Researcher: The residue that stands out at this site is a glutamate, the first of an adjacent pair on a helix of the target, the ribosomal processing cysteine protease Prp from Lachnospiraceae. The binder is an antibody Fv, with its heavy (HC) and light (LC) chains each numbered sequentially.

The target sequence, possibly a single domain, is: MISVTITKDRNGIFKQLECDGHAGFDEYGKDIVCSAVSMLVINTINSIEEIAGCDMNLSQNPDDGYILMSLKDGNSEDSVRDASLFADSLILGLKGVIKEYGKKYVSLVIKEV

The starting design is: VH: EVQLVESGGGLIQPGGSLRLSCVVSGFDLNNYQASWIRQAPGKGLEWVSVIFVLGNTRYADSVKGRFTISRDSSQNTLYLQMNSLRAEDTAVYYCARFDNGLYAWGQGTLVTVSS VL: DIQMTQSPSPLSASVGDRVTITCQASQDIRKHLNWYQQKPGKAPKLLIHDASKLAAGVPSRFSGSGSGTDFTFTISSLQPEDIATYYCQQFRRPIYTFGGGTKVEIK

Backbone model:
């Protein structure tokens, strides 16, 4: 199971994305779901940097299928709003993957801080 | 202390190749967008290339297909491979780390392309 | 790409004068604009970030203002050590383009 956690503040503003691909993933068909989630997560991070113009902290371990991204504090309000739109687009895409393949492959959690 | 130190510049004939290096210290190069920026003698600053946090790259139209930006995380070094050099590539080349809207600059290395 | 147009270039002024440099963006960049100082043979040095915020250790005679497409950089009282070329640079969208530069000279 791939675990995706998206953290927002009390105003619904995106703060952090965490993806962990190692959580009990043993079943047939995992390659398709893993590729779909990876493409969505990678595209979202790239869009936040290259389109929204946000600066970020990034930590990753490719051997574990792990990525953690958080926005730095100094981003402009407009850039952070654009990043939040990309995060909502990611949520939409992940819900589509869950609908197509079921909840046993992907866990999506949205946290408030 | 953040430091960026360029090297590998020199005199080269048109059509030649050079590889520039930028050794960084005080930060992890893999956590930052990094760029090459050049300045021709007596001219303004011109962006050349960027490598983004996850490794995507972009190039100025004037260098596309001839220049390649790369990084080696184990050596904390940014590279610019310059092929098919032209006279208009003559410039001081700076490496720069981008952090929240701000560049931190190296000292520059001079590339002269002349017969 | 976002084009940055800087004026005047060049500029001559006397010690103690108020110096004003302008920068115009080809599209709205909000406040995503920096001002750099470059002295001959040296790398550019940040003076102003986010249009109006003074960088650490930079003298208070330097200031910036503006938003959207029109930006102003000011030296309230020109000093001999301020002889340099000044550049604006946008960071709204990659590619993070520079203005053409303004060389400031003492009369």
């Amino acid at each position: 199971m791939i675990s995706v956690t998206i953290t927002k503040d009390r105003n619904g503003i995106f703060k952090q994305l965490e993806c962990d691909g190692h959580a009990g993933f043993d079943e047939y068909g995992k390659d398709i779901v893993c590729s779909a989630v990876s493409m969505l997560v990678i595209n979202t991070i790239n869009s936040i940097e290259e389109i929204a113009g946000c600066d970020m902290n990034l930590s990753q371990n490719p051997d574990d299928g792990y990525i953690l991204m958080s926005l730095k504090d100094g981003n402009s309000e407009d850039s952070v709003r654009d990043a939040s739109l990309f995060a909502d687009s990611l949520i939409l895409g992940l819900k589509g993957v869950i609908k197509e393949y079921g909840k046993k492959y992907v866990s999506l959690v949205i946290k408030e801080v | 202390e953040v430091q960026l130190v360029e090297s590998g510049g020199g005199l080269i004939q048109p059509g030649g190749s050079l590889r520039l290096s930028c050794v960084v210290s005080g930060f992890d190069l893999n956590n930052y967008q990094a760029s090459w920026i050049r300045q021709a003698p007596g001219k303004g600053l011109e962006w050349v290339s960027v490598i983004f946090v996850l490794g995507n790259t972009r190039y100025a139209d004037s260098v596309k297909g001839r220049f390649t930006i790369s990084r080696d995380s184990s050596q904390n070094t940014l590279y610019l491979q310059m092929n098919s050099l032209r006279a208009e590539d003559t410039a001081v080349y700076y490496c720069a780390r981008f952090d929240n809207g701000l560049y931190a600059w190296g000292q520059g290395t001079l590339v002269t392309v002349s017969s | 790409d976002i084009q940055m147009t800087q004026s005047p270039s060049p500029l001559s002024a006397s010690v103690g004068d108020r110096v004003t440099i302008t920068c115009q963006a080809s599209q709205d960049i909000r406040k995503h604009l920096n001002w750099y100082q470059q002295k001959p043979g040296k790398a550019p040095k940040l003076l102003i970030h986010d249009a109006s915020k003074l960088a650490a250790g930079v003298p208070s005679r330097f200031s910036g203002s503006g938003s959207g497409t029109d930006f102003t950089f000011t030296i309230s009282s020109l000093q001999p050590e301020d002889i340099a070329t000044y550049y604006c640079q946008q960071f709204r969208r990659p590619i993070y383009t520079f203005g053409g530069g303004t060389k400031v000279e003492i009369k």

Modeller: That is target Glu49, which hydrogen-bonds with HC Gln33 and through a backbone contact with HC Val53. All the structures and binding effects we discuss are predictions, not experimental findings.

Researcher: The first round is HC V53Y. Besides that bond, the valine in CDR-H2 rests against target Glu49 and Leu58. Would the substitution disrupt binding?

Modeller: Yes, predicted binding is weaker. The variant has no reliable placement on the target, so its contacts are unknown. Tyrosine may be too large for this spot between helix and strand.

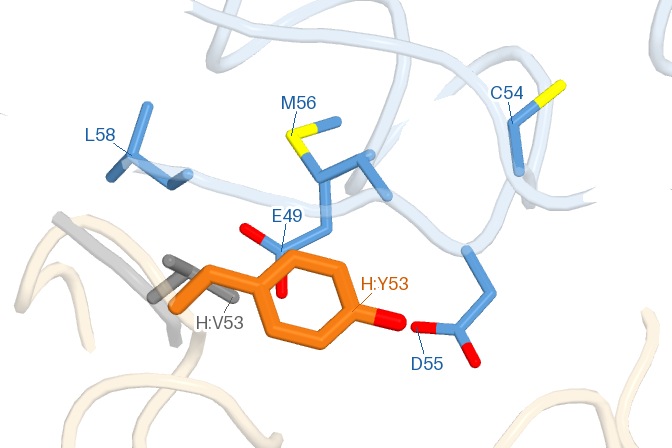
HC V53Y overlaid on the earlier pose near target Glu49, Asp55 and Leu58, with the old side chain gray, the new one orange and target residues blue. Dashes in these pictures mark polar contacts in a single prediction; the discussion ignores those that don't recur across predictions.

Researcher: LC Pro94, in CDR-L3, lies against target Glu50. Would P94D be a step backward?

Modeller: Yes, predicted binding worsens sharply, and no dependable pose emerges. Aspartate would put a negative charge beside the glutamate and remove proline's restraint on the loop, and either could be costly.

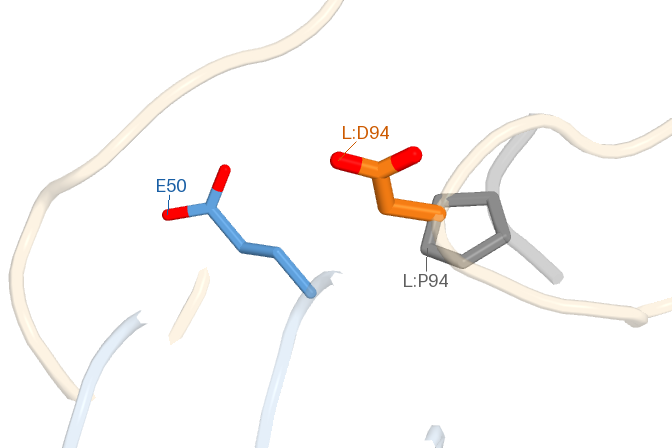
LC P94D overlaid on the earlier pose beside target Glu50.

Researcher: Next door, LC Arg93 only grazes target Ile51. How would binding shift with R93V?

Modeller: It would likely weaken a great deal, with the binder's position left uncertain. Such a faint contact doesn't explain the loss, though a beta-branched residue might alter the loop's shape.

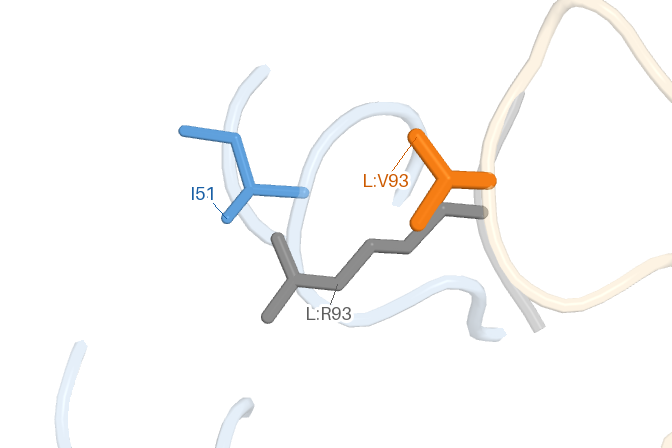
LC R93V overlaid on the earlier pose near target Ile51.

Researcher: LC His32, in CDR-L1, sits against target Ser76 and hydrogen-bonds to it. How does H32Y stack up against the working design?

Modeller: Far behind it in the predictions, and without a trustworthy pose. The longer tyrosine probably cannot reproduce the hydrogen-bond geometry of histidine's compact ring.

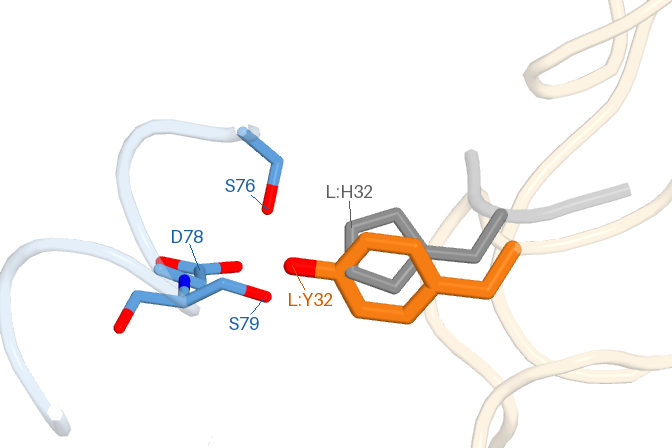
LC H32Y overlaid on the earlier pose near target Ser76, Asp78 and Ser79.

Researcher: HC Phe52, in CDR-H2, lies across target Glu49 and Glu50. Is the F52N variant a poorer binder?

Modeller: Yes, it is predicted to be much poorer, and its docking is unresolved. A small amide presumably cannot replace the broad surface that the ring lays over the two glutamates.

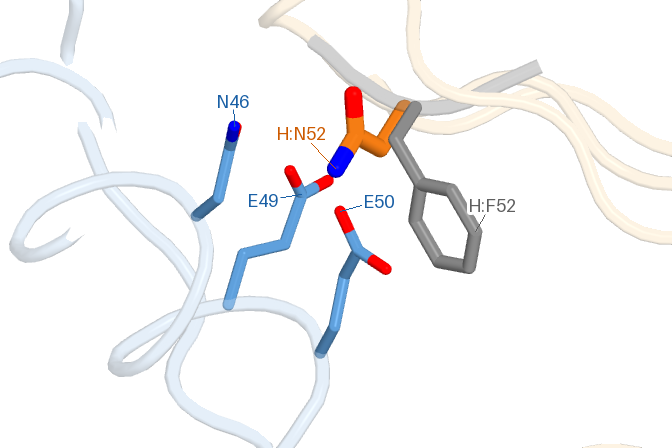
HC F52N overlaid on the earlier pose near target Asn46, Glu49 and Glu50.

Researcher: HC Leu54, in the same loop, nestles against target Ile45 and Leu58. Would L54Y disrupt binding?

Modeller: Yes, severely, by the predictions, and no clear binding mode remains. This greasy patch likely suits a flexible aliphatic side chain better than a long ring with a polar tip.

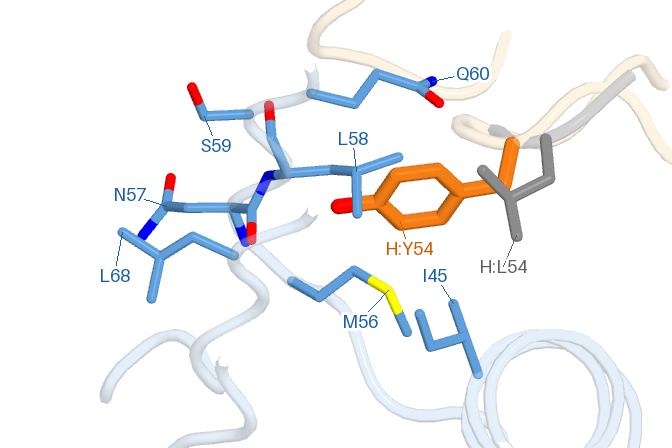
HC L54Y overlaid on the earlier pose near target Ile45, Leu58 and Gln60.

Researcher: Back to HC Phe52 and its contact with target Glu49 and Glu50. Would F52Y be a step backward?

Modeller: Yes, a long one in predicted binding, again with no credible pose. The ring is kept and only a hydroxyl is added, so the known contacts don't account for a drop this large.

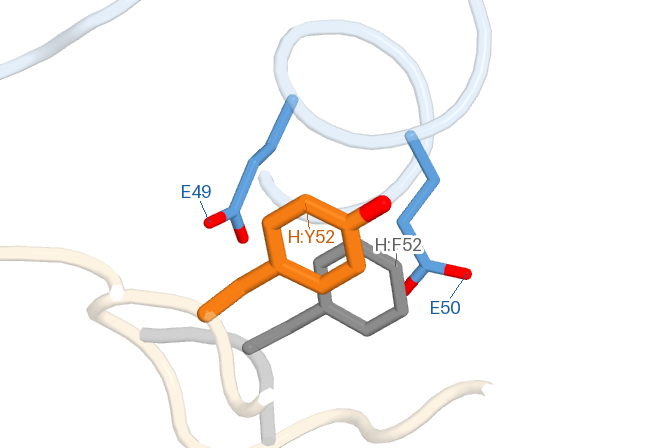
HC F52Y overlaid on the earlier pose beside target Glu49 and Glu50.

Researcher: HC Asn100, in CDR-H3, makes a backbone hydrogen bond with target Asp55. How would binding shift with N100S?

Modeller: It would probably strengthen, so this becomes the working design. Serine hydrogen-bonds to target Asp55, and the pose shifts. LC Arg30 gains a salt bridge with target Asp82, LC His32 bonds to target Ser79, and LC Lys53 bonds to the backbone of target Gly74, while HC Leu54 leaves target Leu58. The smaller side chain may let the light chain settle more favorably.

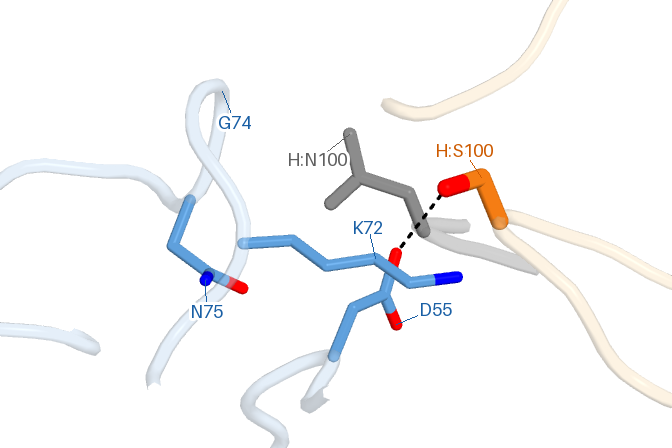
HC N100S with target Asp55, Lys72, Gly74 and Asn75.

Researcher: Its neighbor, HC Asp99, forms a salt bridge with target Lys72. How does D99S compare with the new working design?

Modeller: It falls behind in predicted binding, so aspartate stays. The serine hydrogen-bonds to target Asp55, but that apparently doesn't repay the lost charge pair.

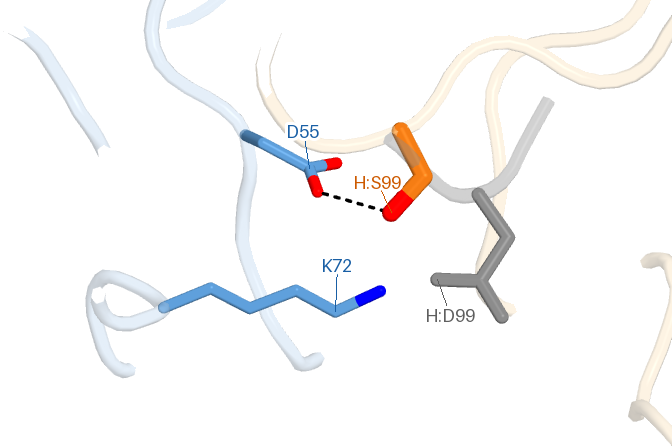
HC D99S with target Asp55 and Lys72.

Researcher: LC Arg93 now hydrogen-bonds to the backbone of target Ile51. Is the R93Q variant a poorer binder?

Modeller: Yes, far poorer as modelled, with no settled placement. In this design, the shorter, neutral glutamine may give up that bond and offer nothing in exchange.

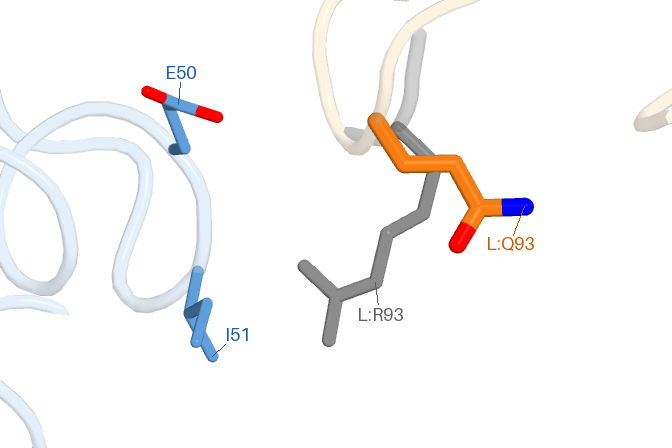
LC R93Q overlaid on the earlier pose near target Glu50 and Ile51.

Researcher: Would LC R93P, replacing the same arginine and its bond to target Ile51, disrupt binding?

Modeller: No, it enhances predicted binding and is carried forward. Proline fits against target Glu50 and Gly53, although LC Arg92 loses its own bond to the backbone of target Ile51. A positive charge is evidently not required here. Next to LC Pro94, a second proline may hold the loop against the helix end in a way valine and glutamine do not.

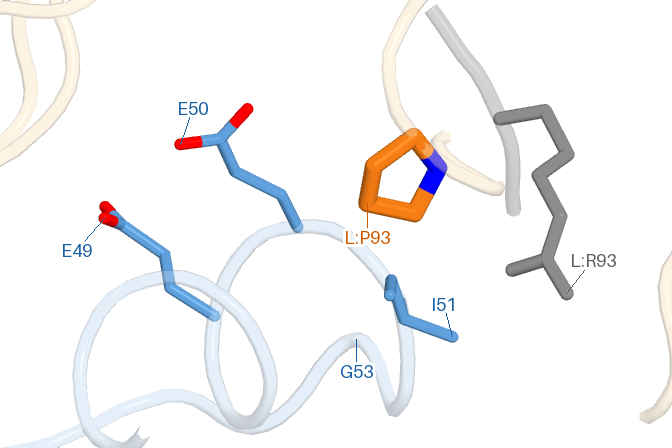
LC R93P with target Glu49, Glu50, Ile51 and Gly53.

Researcher: HC V53Y comes up again, with the valine still bonded to target Glu49 and touching it and Leu58. Would it be a step backward now?

Modeller: Yes, modelled binding worsens greatly. This time there is a pose to read. Tyrosine keeps valine's contacts, leans on target Met56, and hydrogen-bonds to target Asp55 and the Met56 backbone. Those extra contacts don't explain a loss, but fitting the ring may bring strain or bury polar groups at a cost.

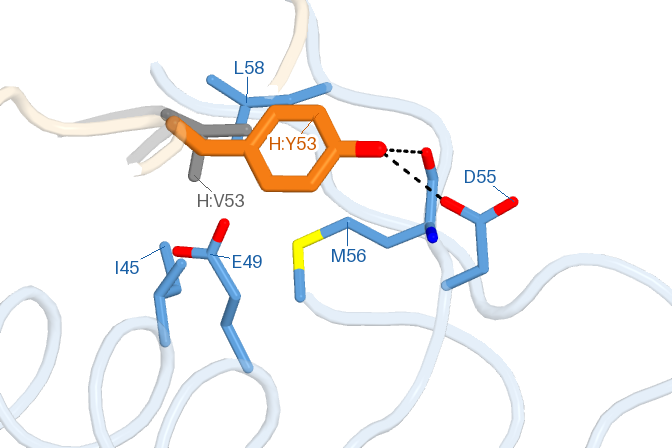
HC V53Y with target Glu49, Asp55, Met56 and Leu58.

Researcher: LC His32 now touches target Gly53 and hydrogen-bonds to target Ser79. How would binding shift with H32F?

Modeller: It would likely weaken dramatically, and the complex cannot be placed with confidence. Phenylalanine cannot make that bond. Since tyrosine also fares badly, a larger, greasier ring seems ill-suited to this polar spot.

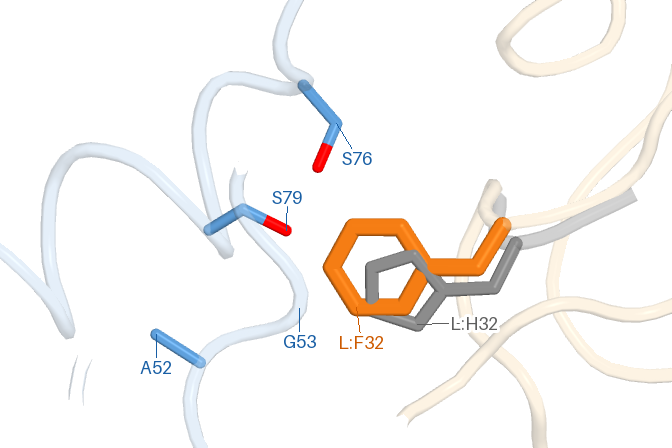
LC H32F overlaid on the earlier pose near target Gly53, Ser76 and Ser79.

Researcher: HC Phe98, in CDR-H3, rests against target Asp55. How does F98K stack up against the working design?

Modeller: Ahead of it in predicted binding, so lysine is kept. It forms a salt bridge with target Asp55, and HC Leu54 regains target Leu58. LC His32 loses target Gly53 and Ser79, and LC Lys53 no longer lies against target Gly74. Giving the carboxylate a positive partner in place of a nonpolar ring probably outweighs those losses.

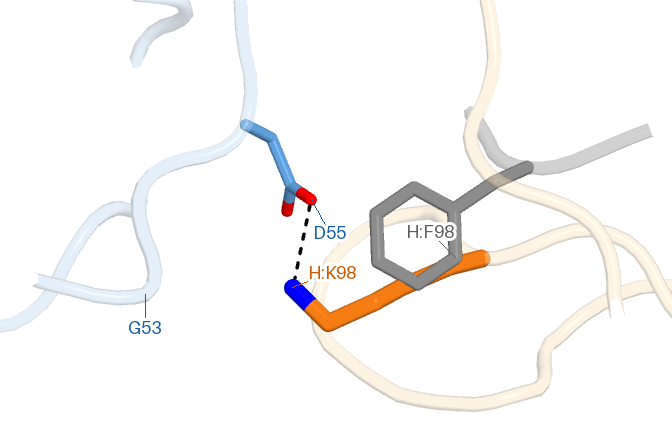
HC F98K with target Gly53 and Asp55.

Researcher: HC F52Y returns, with the phenylalanine still across target Glu49 and Glu50. Is this variant a poorer binder?

Modeller: No, it is predicted to be equivalent, and phenylalanine stays. Tyrosine covers the same two glutamates and gains no hydrogen bond. The intervening substitutions may have made the interface more tolerant, though none can be singled out.

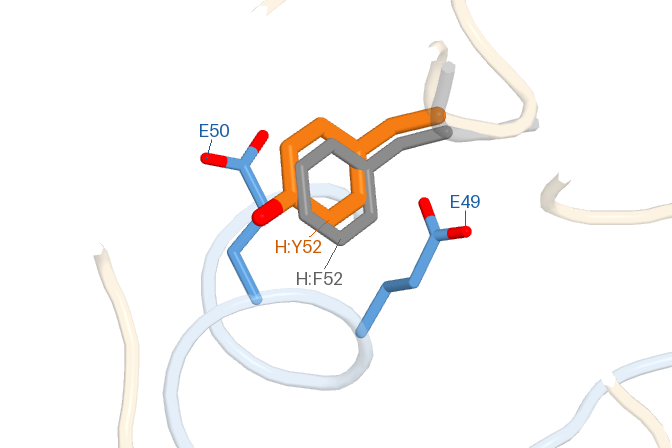
HC F52Y with target Glu49 and Glu50.

Researcher: LC Pro93 now lies against target Glu50, Ile51 and Gly53. Would P93Q disrupt binding?

Modeller: No, predicted binding looks undisturbed, and the working design keeps proline. Glutamine makes no lasting contact with the target, but LC Arg92 recovers its bond to the backbone of target Ile51, which may compensate. Glutamine's earlier cost therefore seems to depend on the rest of the design.

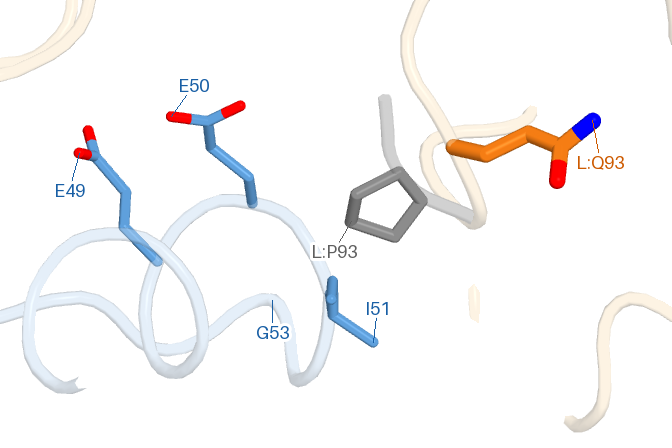
LC P93Q with target Glu49, Glu50, Ile51 and Gly53.

Researcher: Which design comes out best overall?

Modeller: The one carrying HC F98K/N100S and LC R93P. It is predicted to bind far better than the starting design, with a confidently modelled interface.

Its sequence is: VH: EVQLVESGGGLIQPGGSLRLSCVVSGFDLNNYQASWIRQAPGKGLEWVSVIFVLGNTRYADSVKGRFTISRDSSQNTLYLQMNSLRAEDTAVYYCARKDSGLYAWGQGTLVTVSS VL: DIQMTQSPSPLSASVGDRVTITCQASQDIRKHLNWYQQKPGKAPKLLIHDASKLAAGVPSRFSGSGSGTDFTFTISSLQPEDIATYYCQQFRPPIYTFGGGTKVEIK

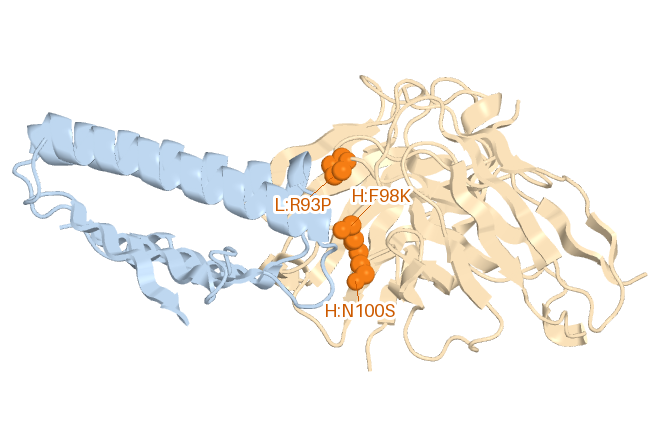
The final complex, with the target pale blue, the binder pale orange and the side chains that differ from the start as orange spheres.

Researcher: What does this target want from a binder?

Modeller: The predictions favor polar and positive partners for its acidic residues. Target Glu49 bonds with HC Gln33 and Val53, Glu50 with HC Asn56 and Arg58, and Asp82 with LC Arg30. At target Asp55, they favor lysine at HC 98 and a small serine at HC 100. Aspartate is preferred to serine at HC 99 when it pairs with target Lys72, though that bridge is absent from the final model.

They also favor a close fit: an aromatic ring at HC 52 over the two glutamates, with phenylalanine the safer choice, and aliphatic HC Val53 and Leu54 against target Ile42, Ile45, Met56 and Leu58. Prolines suit LC 93 and 94 at the helix end, although glutamine is tolerated at 93 in the final setting.

The predictions argue against tyrosine at HC 53 or 54, asparagine at HC 52, larger rings in place of LC His32, valine at LC 93, and an acid at LC 94 facing target Glu50.